# Shaping a minibinder against ribonuclease HII

The target is ribonuclease HII from an unclassified Bdellovibrio: MKAWTSYRPKPVIGVDEVGRGSLAGPVFAAAVVLKHERLPKFLKDSKLLSRKQRIDVFREICREHRVAIGIATVEEIALLNIVYASTLAMKRAVSGLKLKKGHVLVDGRLRIPVLPKEFQQTPVVKGDLLFAPVSAASIIAKVARDELMAELGKEFPQYGWQHNAGYATASHIKALREYGPCRLHRKSFSQVSLPFIF

The starting binder has 81 residues: MKKEIYEMIADLLDLLEKGSENPDEDDIKEFAKKFGISETLAIVMLFAFKSVLNDYSEESSSKDSDELEKKAFRTLEQILR

Backbone model:
């Protein structure tokens, strides 16, 4: 992973978002400031981790580092659109750190447009593979959203959210065809609102 | 489900009032057990609640804690429901 401690102003903040492509549930973002360079061993290969391993890393990051989460609800996605809802979640995550300034390393191609100017930003494509703070934020957001979707899946077991986290898997699309959408579906998304022809 | 959401919010407020940046692990375990959720999800709920409170305090010039709690209720209800 690339050195991240040279970025200015301090602190350096890793930001990532999860759930933008999902058909159901909120969008999550996480913001992480690493307090030290003793990192979880599996941080570099976070996408290869099992669910259990990812939860263990989540718990370690929360104990050892500064973490905040931001959420944009299904209602906010409908009112704003998915792009603005994603950036709102990321802004909320950064704001939750209660910092006056910093350097945001944000995963992806785009800056967070609603942040105060005291936060300098560097968008990094695949930033979760390149910078430890972004990789930590990716794990926090992923674990957080997956845990919530599994819990919501207890009320709506027919959609398989404990396995698919609301994404457009074959089982989720089949369930949408059979049962229709529920209150947690993003009804503005075409795969949710349009009839499916087999 | 409304009564349970109100209880969750009250307990999340109590966790935050203990003034800890990181709540006691035993308090997290008790919250998770009470509401039948994983300990990991309990931590997630606390972070989400902190985010909601922070967001509403930034939008409002009012220091009315009852109004902030009502706004938090509405947002968490949408997430949990």
């Amino acid at each position: 992973m690339k050195a991240w401690t040279s970025y200015r102003p301090k602190p350096v903040i890793g930001v990532d978002e999860v759930g933008r492509g999902s058909l159901a549930g909120p969008v999550f973002a996480a913001a992480v400031v690493l307090k030290h360079e003793r990192l979880p061993k599996f941080l570099k290969d976070s996408k290869l981790l099992s669910r259990k391993q990812r939860i263990d890393v989540f718990r370690e990051i929360c104990r050892e580092h500064r973490v905040a989460i931001g959420i944009a609800t299904v209602e906010e996605i409908a009112l704003l659109n998915i792009v603005y809802a994603s950036t709102l979640a990321m802004k909320r995550a950064v704001s939750g750190l209660k910092l006056k300034k910093g350097h945001v390393l944000v995963d992806g191609r785009l800056r967070i447009p609603v942040l105060p100017k005291e936060f300098q930003q560097t968008p990094v494509v695949k930033g979760d593979l390149l910078f430890a703070p972004v990789s930590a934020a990716s794990i926090i957001a992923k674990v957080a959203r997956d845990e919530l979707m599994a819990e919501l899946g207890k009320e709506f077991p027919q959609y398989g959210w404990q396995h698919n986290a609301g994404y457009a898997t074959a089982s989720h699309i089949k369930a949408l065809r059979e049962y229709g959408p529920c209150r947690l579906h993003r009804k503005s998304f075409s795969q949710v609102s349009l009839p499916f022809i087999f | 489900m409304k009564k349970e959401i109100y209880e969750m919010i009250a307990d999340l407020l109590d966790l935050l009032e203990k003034g800890s940046e990181n709540p006691d692990e035993d308090d997290i375990k008790e919250f998770a057990k009470k509401f039948g959720i994983s300990e990991t999800l309990a931590i997630v709920m606390l972070f989400a609640f902190k985010s909601v409170l922070n967001d509403y305090s930034e939008e409002s010039s009012s220091k009315d804690s009852d109004e902030l709690e009502k706004k938090a209720f509405r947002t968490l209800e949408q997430i949990l429901r």

The binder's third helix lies across a largely nonpolar patch that includes target Phe58, Cys62, Val67, Ile69 and Ala144, bordered by charged Arg59, Lys91, Arg92 and Glu147. Its fourth helix reaches target Ile71, Thr73, Glu75 and Leu148.

All structures and binding changes here are computational predictions, not observations. Each mutant is made from the working design, the best so far, and compared with it.

## 1. N22S

Binder Asn22, in a loop, grazes target Cys62 and Arg63. For the complex, N22S is predicted to be affinity-neutral, and it is not kept. Ser22 makes no lasting contact, and binder Ser51 loses its hydrogen bond to the target Ile69 backbone, apparently at little cost.

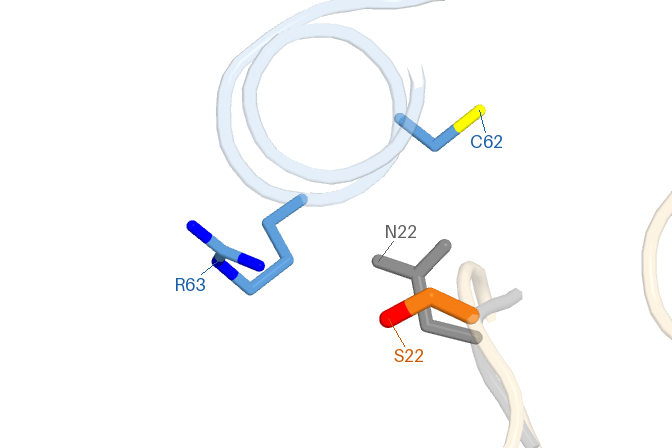
N22S beside target Cys62 and Arg63, with the old side chain gray, the new one orange and target residues blue. Only one of the repeated predictions is pictured each time, with dashes for its possible hydrogen bonds; the text goes by what most predictions agree on, which may be fewer bonds.

## 2. M1A

The binder's N-terminal Met1 only brushes target Glu155. With M1A, predicted recognition equals that of the working design, so methionine stays. Ala1 has no stable partner, and the same Ser51 bond disappears. The methionine probably contributes little.

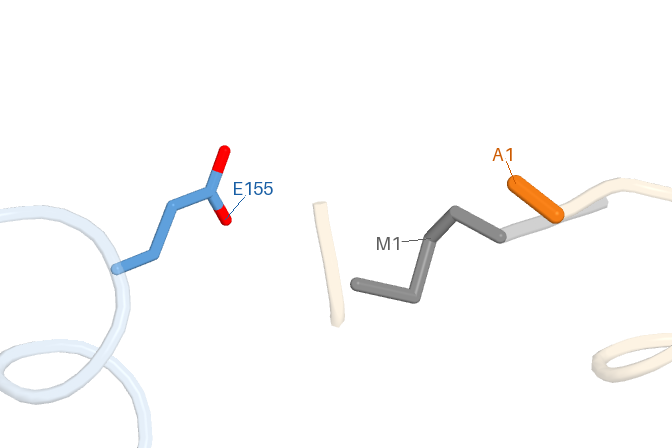
M1A with target Glu155.

## 3. E39F

Binder Glu39, in helix 3, forms a salt bridge with target Arg59. The modelled interaction keeps its strength with E39F, which is set aside. Phe39 rests against Arg59, while binder Ile43 loses contact with that arginine. Aromatic rings can pack well against arginine, which may offset the losses.

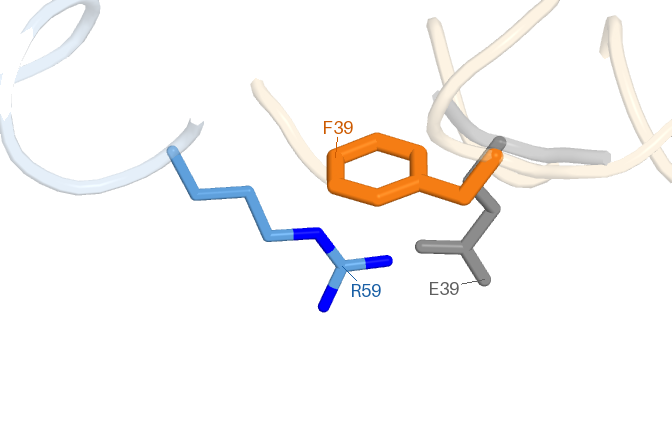
E39F with target Arg59.

## 4. R81Q

The binder's last residue, Arg81, lies against target Arg183 and hydrogen-bonds to it through its own backbone. R81Q is computed to leave affinity about the same and is not adopted. Gln81 gives up the packing but retains the bond, which needs no particular side chain.

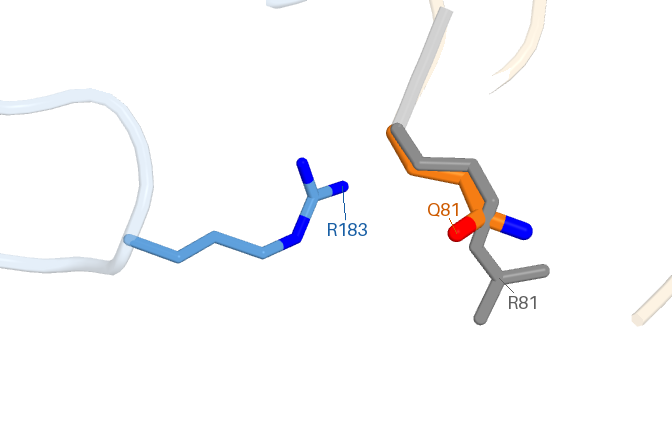
R81Q with target Arg183.

## 5. Q78K

Binder Gln78, in helix 4, touches and hydrogen-bonds to target Thr73 and Glu75. The Q78K mutant is expected to recognize the target about equally well, so glutamine remains. Lys78 leaves Thr73 but lies against Glu75 in a salt bridge, seemingly an even trade.

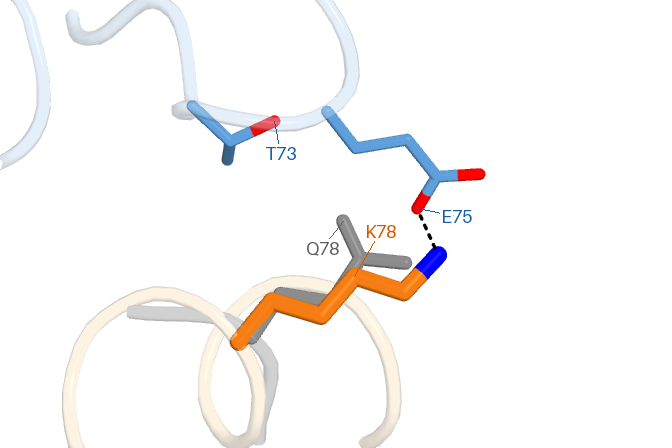
Q78K with target Thr73 and Glu75.

## 6. L41M

Binder Leu41, in helix 3, sits against target Glu147, Leu148 and Glu151. With L41M the predicted interaction holds its strength, and the working design stands. Met41 contacts just Glu147 and Leu148, suggesting that reaching Glu151 is optional.

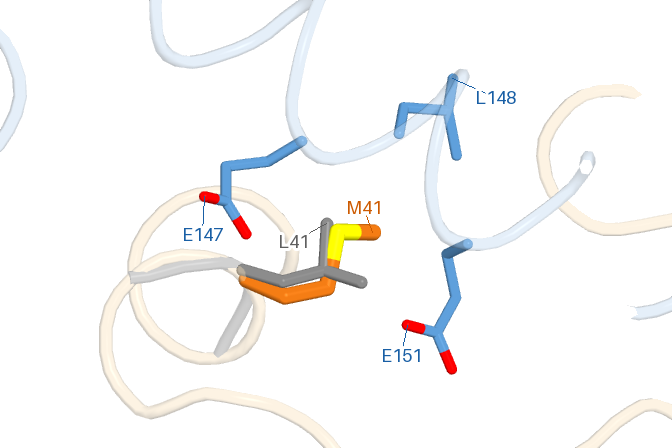
L41M with target Glu147, Leu148 and Glu151.

## 7. L41F

L41F puts a ring in place of the same leucine, against the same three target residues. The replacement is affinity-neutral in the model and is dropped. Phe41 keeps all three partners, though binder Val44 loses target Phe28. Position 41 appears to accept varied hydrophobic shapes.

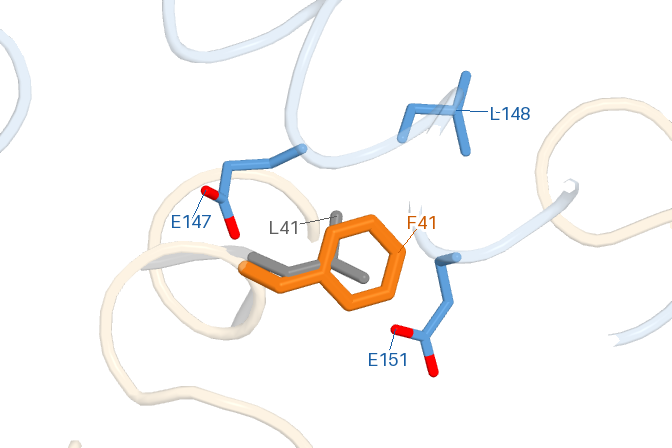
L41F with target Glu147, Leu148 and Glu151.

## 8. M1F

M1F replaces binder Met1, with its faint contact to target Glu155. Computed recognition matches the working design, which is retained. Phe1 finds no steady partner, and binder Gln78 stops packing against target Glu75. Since neither a small nor an aromatic residue matters here, this terminus is probably peripheral.

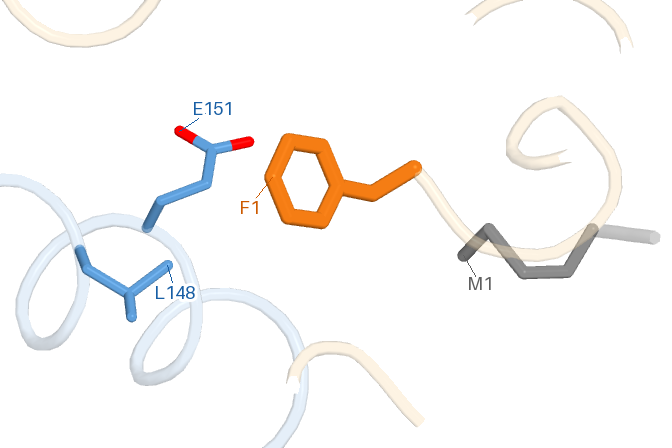
M1F with target Leu148 and Glu151, the old binder superimposed on the new pose.

## 9. E21K

Binder Glu21, in a loop, has no persistent target contact. The E21K interaction is predicted to be about as strong as before, so glutamate stays. Lys21 is also unpaired, which may explain why reversing the charge does so little.

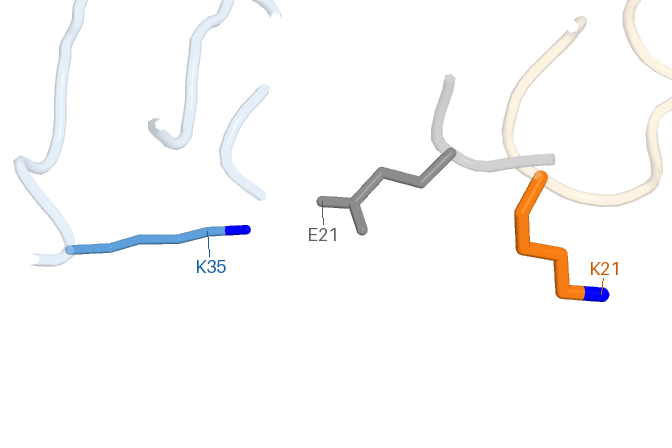
E21K with target Lys35.

## 10. T75L

Binder Thr75, in helix 4, just reaches target Thr73. T75L is neutral for predicted affinity and is not carried forward. Leu75 skims target Thr73 and Arg92, and binder Ala48 now meets target Ile71. These additions are presumably too light to matter.

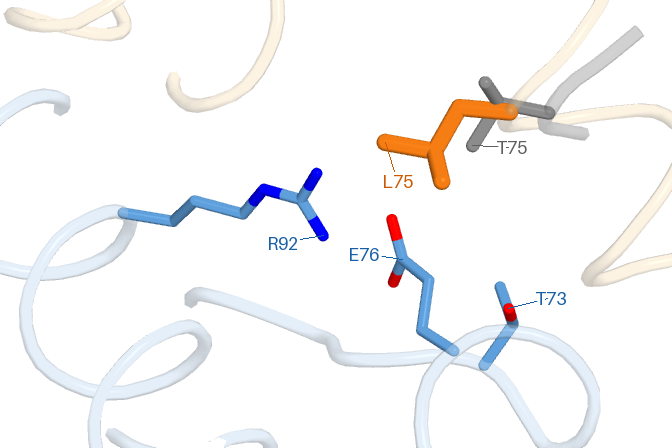
T75L with target Thr73, Glu76 and Arg92.

## 11. E21L

E21L makes the binder's unpaired Glu21 hydrophobic. Modelled recognition is level with the working design, and the replacement is left behind. Leu21 makes no stable contact, but binder Pro23 settles against target Arg59 and Cys62, its backbone bonding to Arg59. Binder Ile43 and Gln78 lose their packing with target Arg59 and Glu75, respectively, perhaps cancelling the gain.

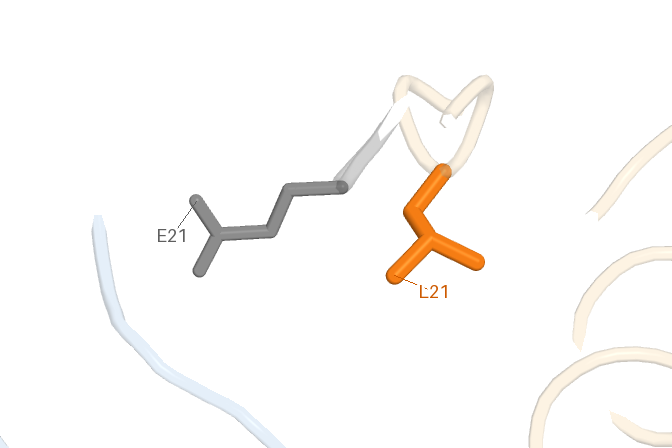
E21L with the old binder superimposed on the new pose and no target residue near enough to draw.

## 12. N54L

Binder Asn54, in helix 3, hydrogen-bonds to the backbone of target Ser95. With N54L the predicted interaction gains strength, and this mutant becomes the working design.

Leu54 nestles against target Ser95, Gly96 and Lys98. Glycine leaves its backbone accessible and lysine has a long hydrocarbon stem, so covering them may be worth more than a hydrogen bond that water can also supply.

Other shifts may contribute. Binder Glu21 gains salt bridges to target Lys35 and Arg66, and binder Val44 reaches target Ile69. Meanwhile, binder Glu58 loses its salt bridge to target Lys91, and binder Gln78 its hydrogen bond to target Glu75.

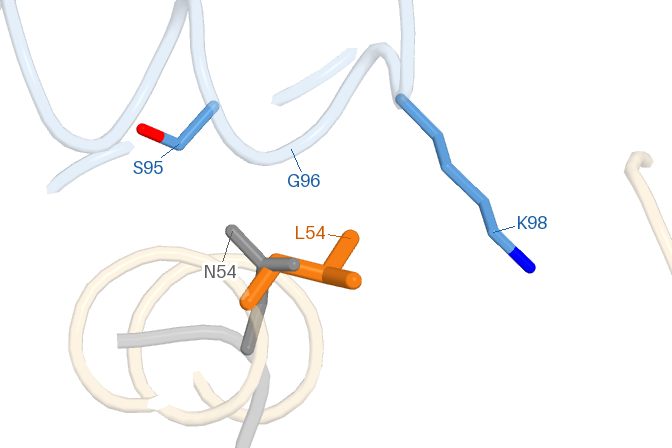
N54L with target Ser95, Gly96 and Lys98.

## 13. S51E

Binder Ser51, in helix 3, now hydrogen-bonds to the backbones of target Ile69 and Arg92 and rests against that arginine. S51E is predicted to reduce affinity sharply and is rejected.

Glu51 only grazes target Arg92, Ser95, Gly96 and Lys98, and binder Leu54 comes away from Ser95 and Gly96. A new salt bridge from binder Glu25 to target Arg63 does not compensate. Glutamate is probably too large here, and unlike serine it cannot donate a hydrogen bond to a backbone carbonyl. Losing the Ile69 bond was tolerated earlier, so the wider disruption is the likelier cause.

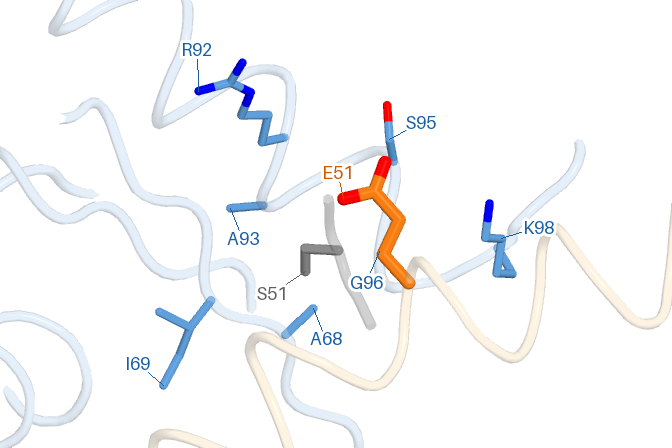
S51E with target Ala68, Ile69, Arg92, Ala93, Ser95, Gly96 and Lys98.

## 14. E21L with Leu54 present

E21L now removes a binder glutamate that forms salt bridges with target Lys35 and Arg66. Predicted recognition is about equal to that of the working design, so Glu21 remains. Leu21 has no steady partner, and binder Ile43 loses target Arg59. However, binder Pro23 touches target Cys62 and bonds through its backbone to Arg59, which also pairs with binder Asp24. The loop seems to have alternative, comparable ways of engaging.

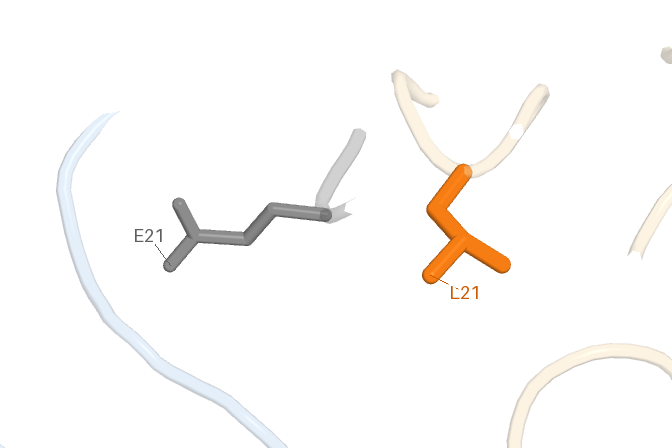
E21L with the old binder overlaid on the new pose and no target residue within drawing range.

## 15. T40I

Binder Thr40, in helix 3, lies against target Phe58 and Glu147. The computed interaction keeps its strength with T40I, which is not retained. Ile40 adds target Ile55 and Arg59, but binder Ile43 loses Arg59. The larger side chain may simply take over its neighbour's packing.

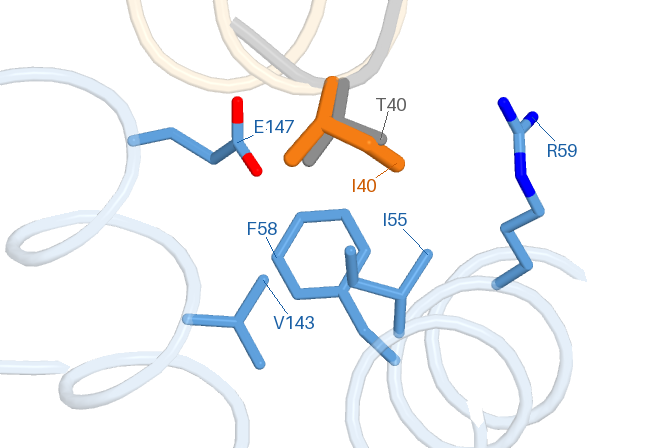
T40I with target Ile55, Phe58, Arg59, Val143 and Glu147.

## 16. D55Y

Binder Asp55, in helix 3, forms salt bridges with target Lys91 and Arg92 and leans on the latter. D55Y is predicted to enhance affinity and joins the working design. Tyr55 lies across target Leu88, Lys91 and Arg92, while binder Ile79 loses target Leu148. The leucine and the stems of the basic residues probably offer the ring a broad surface that outweighs the lost charge pairs.

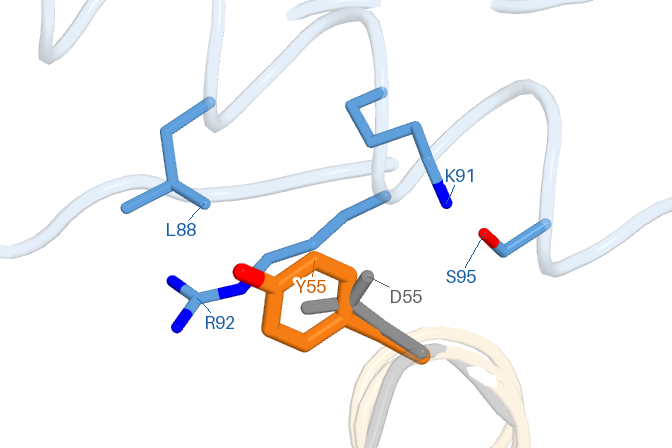
D55Y with target Leu88, Lys91, Arg92 and Ser95.

## The resulting design

The best design, N54L/D55Y, is predicted to bind far better than the start: MKKEIYEMIADLLDLLEKGSENPDEDDIKEFAKKFGISETLAIVMLFAFKSVLLYYSEESSSKDSDELEKKAFRTLEQILR

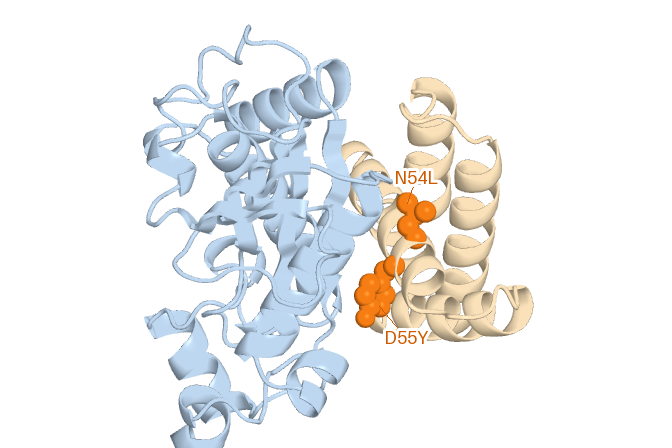
The final complex, with the target pale blue, the binder pale orange and the N54L/D55Y side chains as orange spheres.

## What this target wants

The predictions favor an interface carried by binder helix 3. Its Thr40, Leu41, Ile43, Val44, Phe47 and Ala48 cover the surface around target Phe58, Ile69, Ile71 and Leu148. Polar support comes from binder Ser38, Glu39 and Gln78, and in the final design binder Tyr56 bonds to target Arg92 while binder Glu58 again pairs with target Lys91.

The predicted gains come from side chains that pack: leucine at binder position 54, against target Ser95, Gly96 and Lys98, and tyrosine at 55, against target Leu88, Lys91 and Arg92. A basic patch need not be best served by an acidic partner.

The replacements tried at the binder's termini, loop positions 21 and 22, and helical positions 39, 40, 41, 75 and 78 offer no clear predicted benefit. At binder position 51, the predictions favor keeping a small serine that bonds to the target backbone, and avoiding a longer, charged side chain such as glutamate.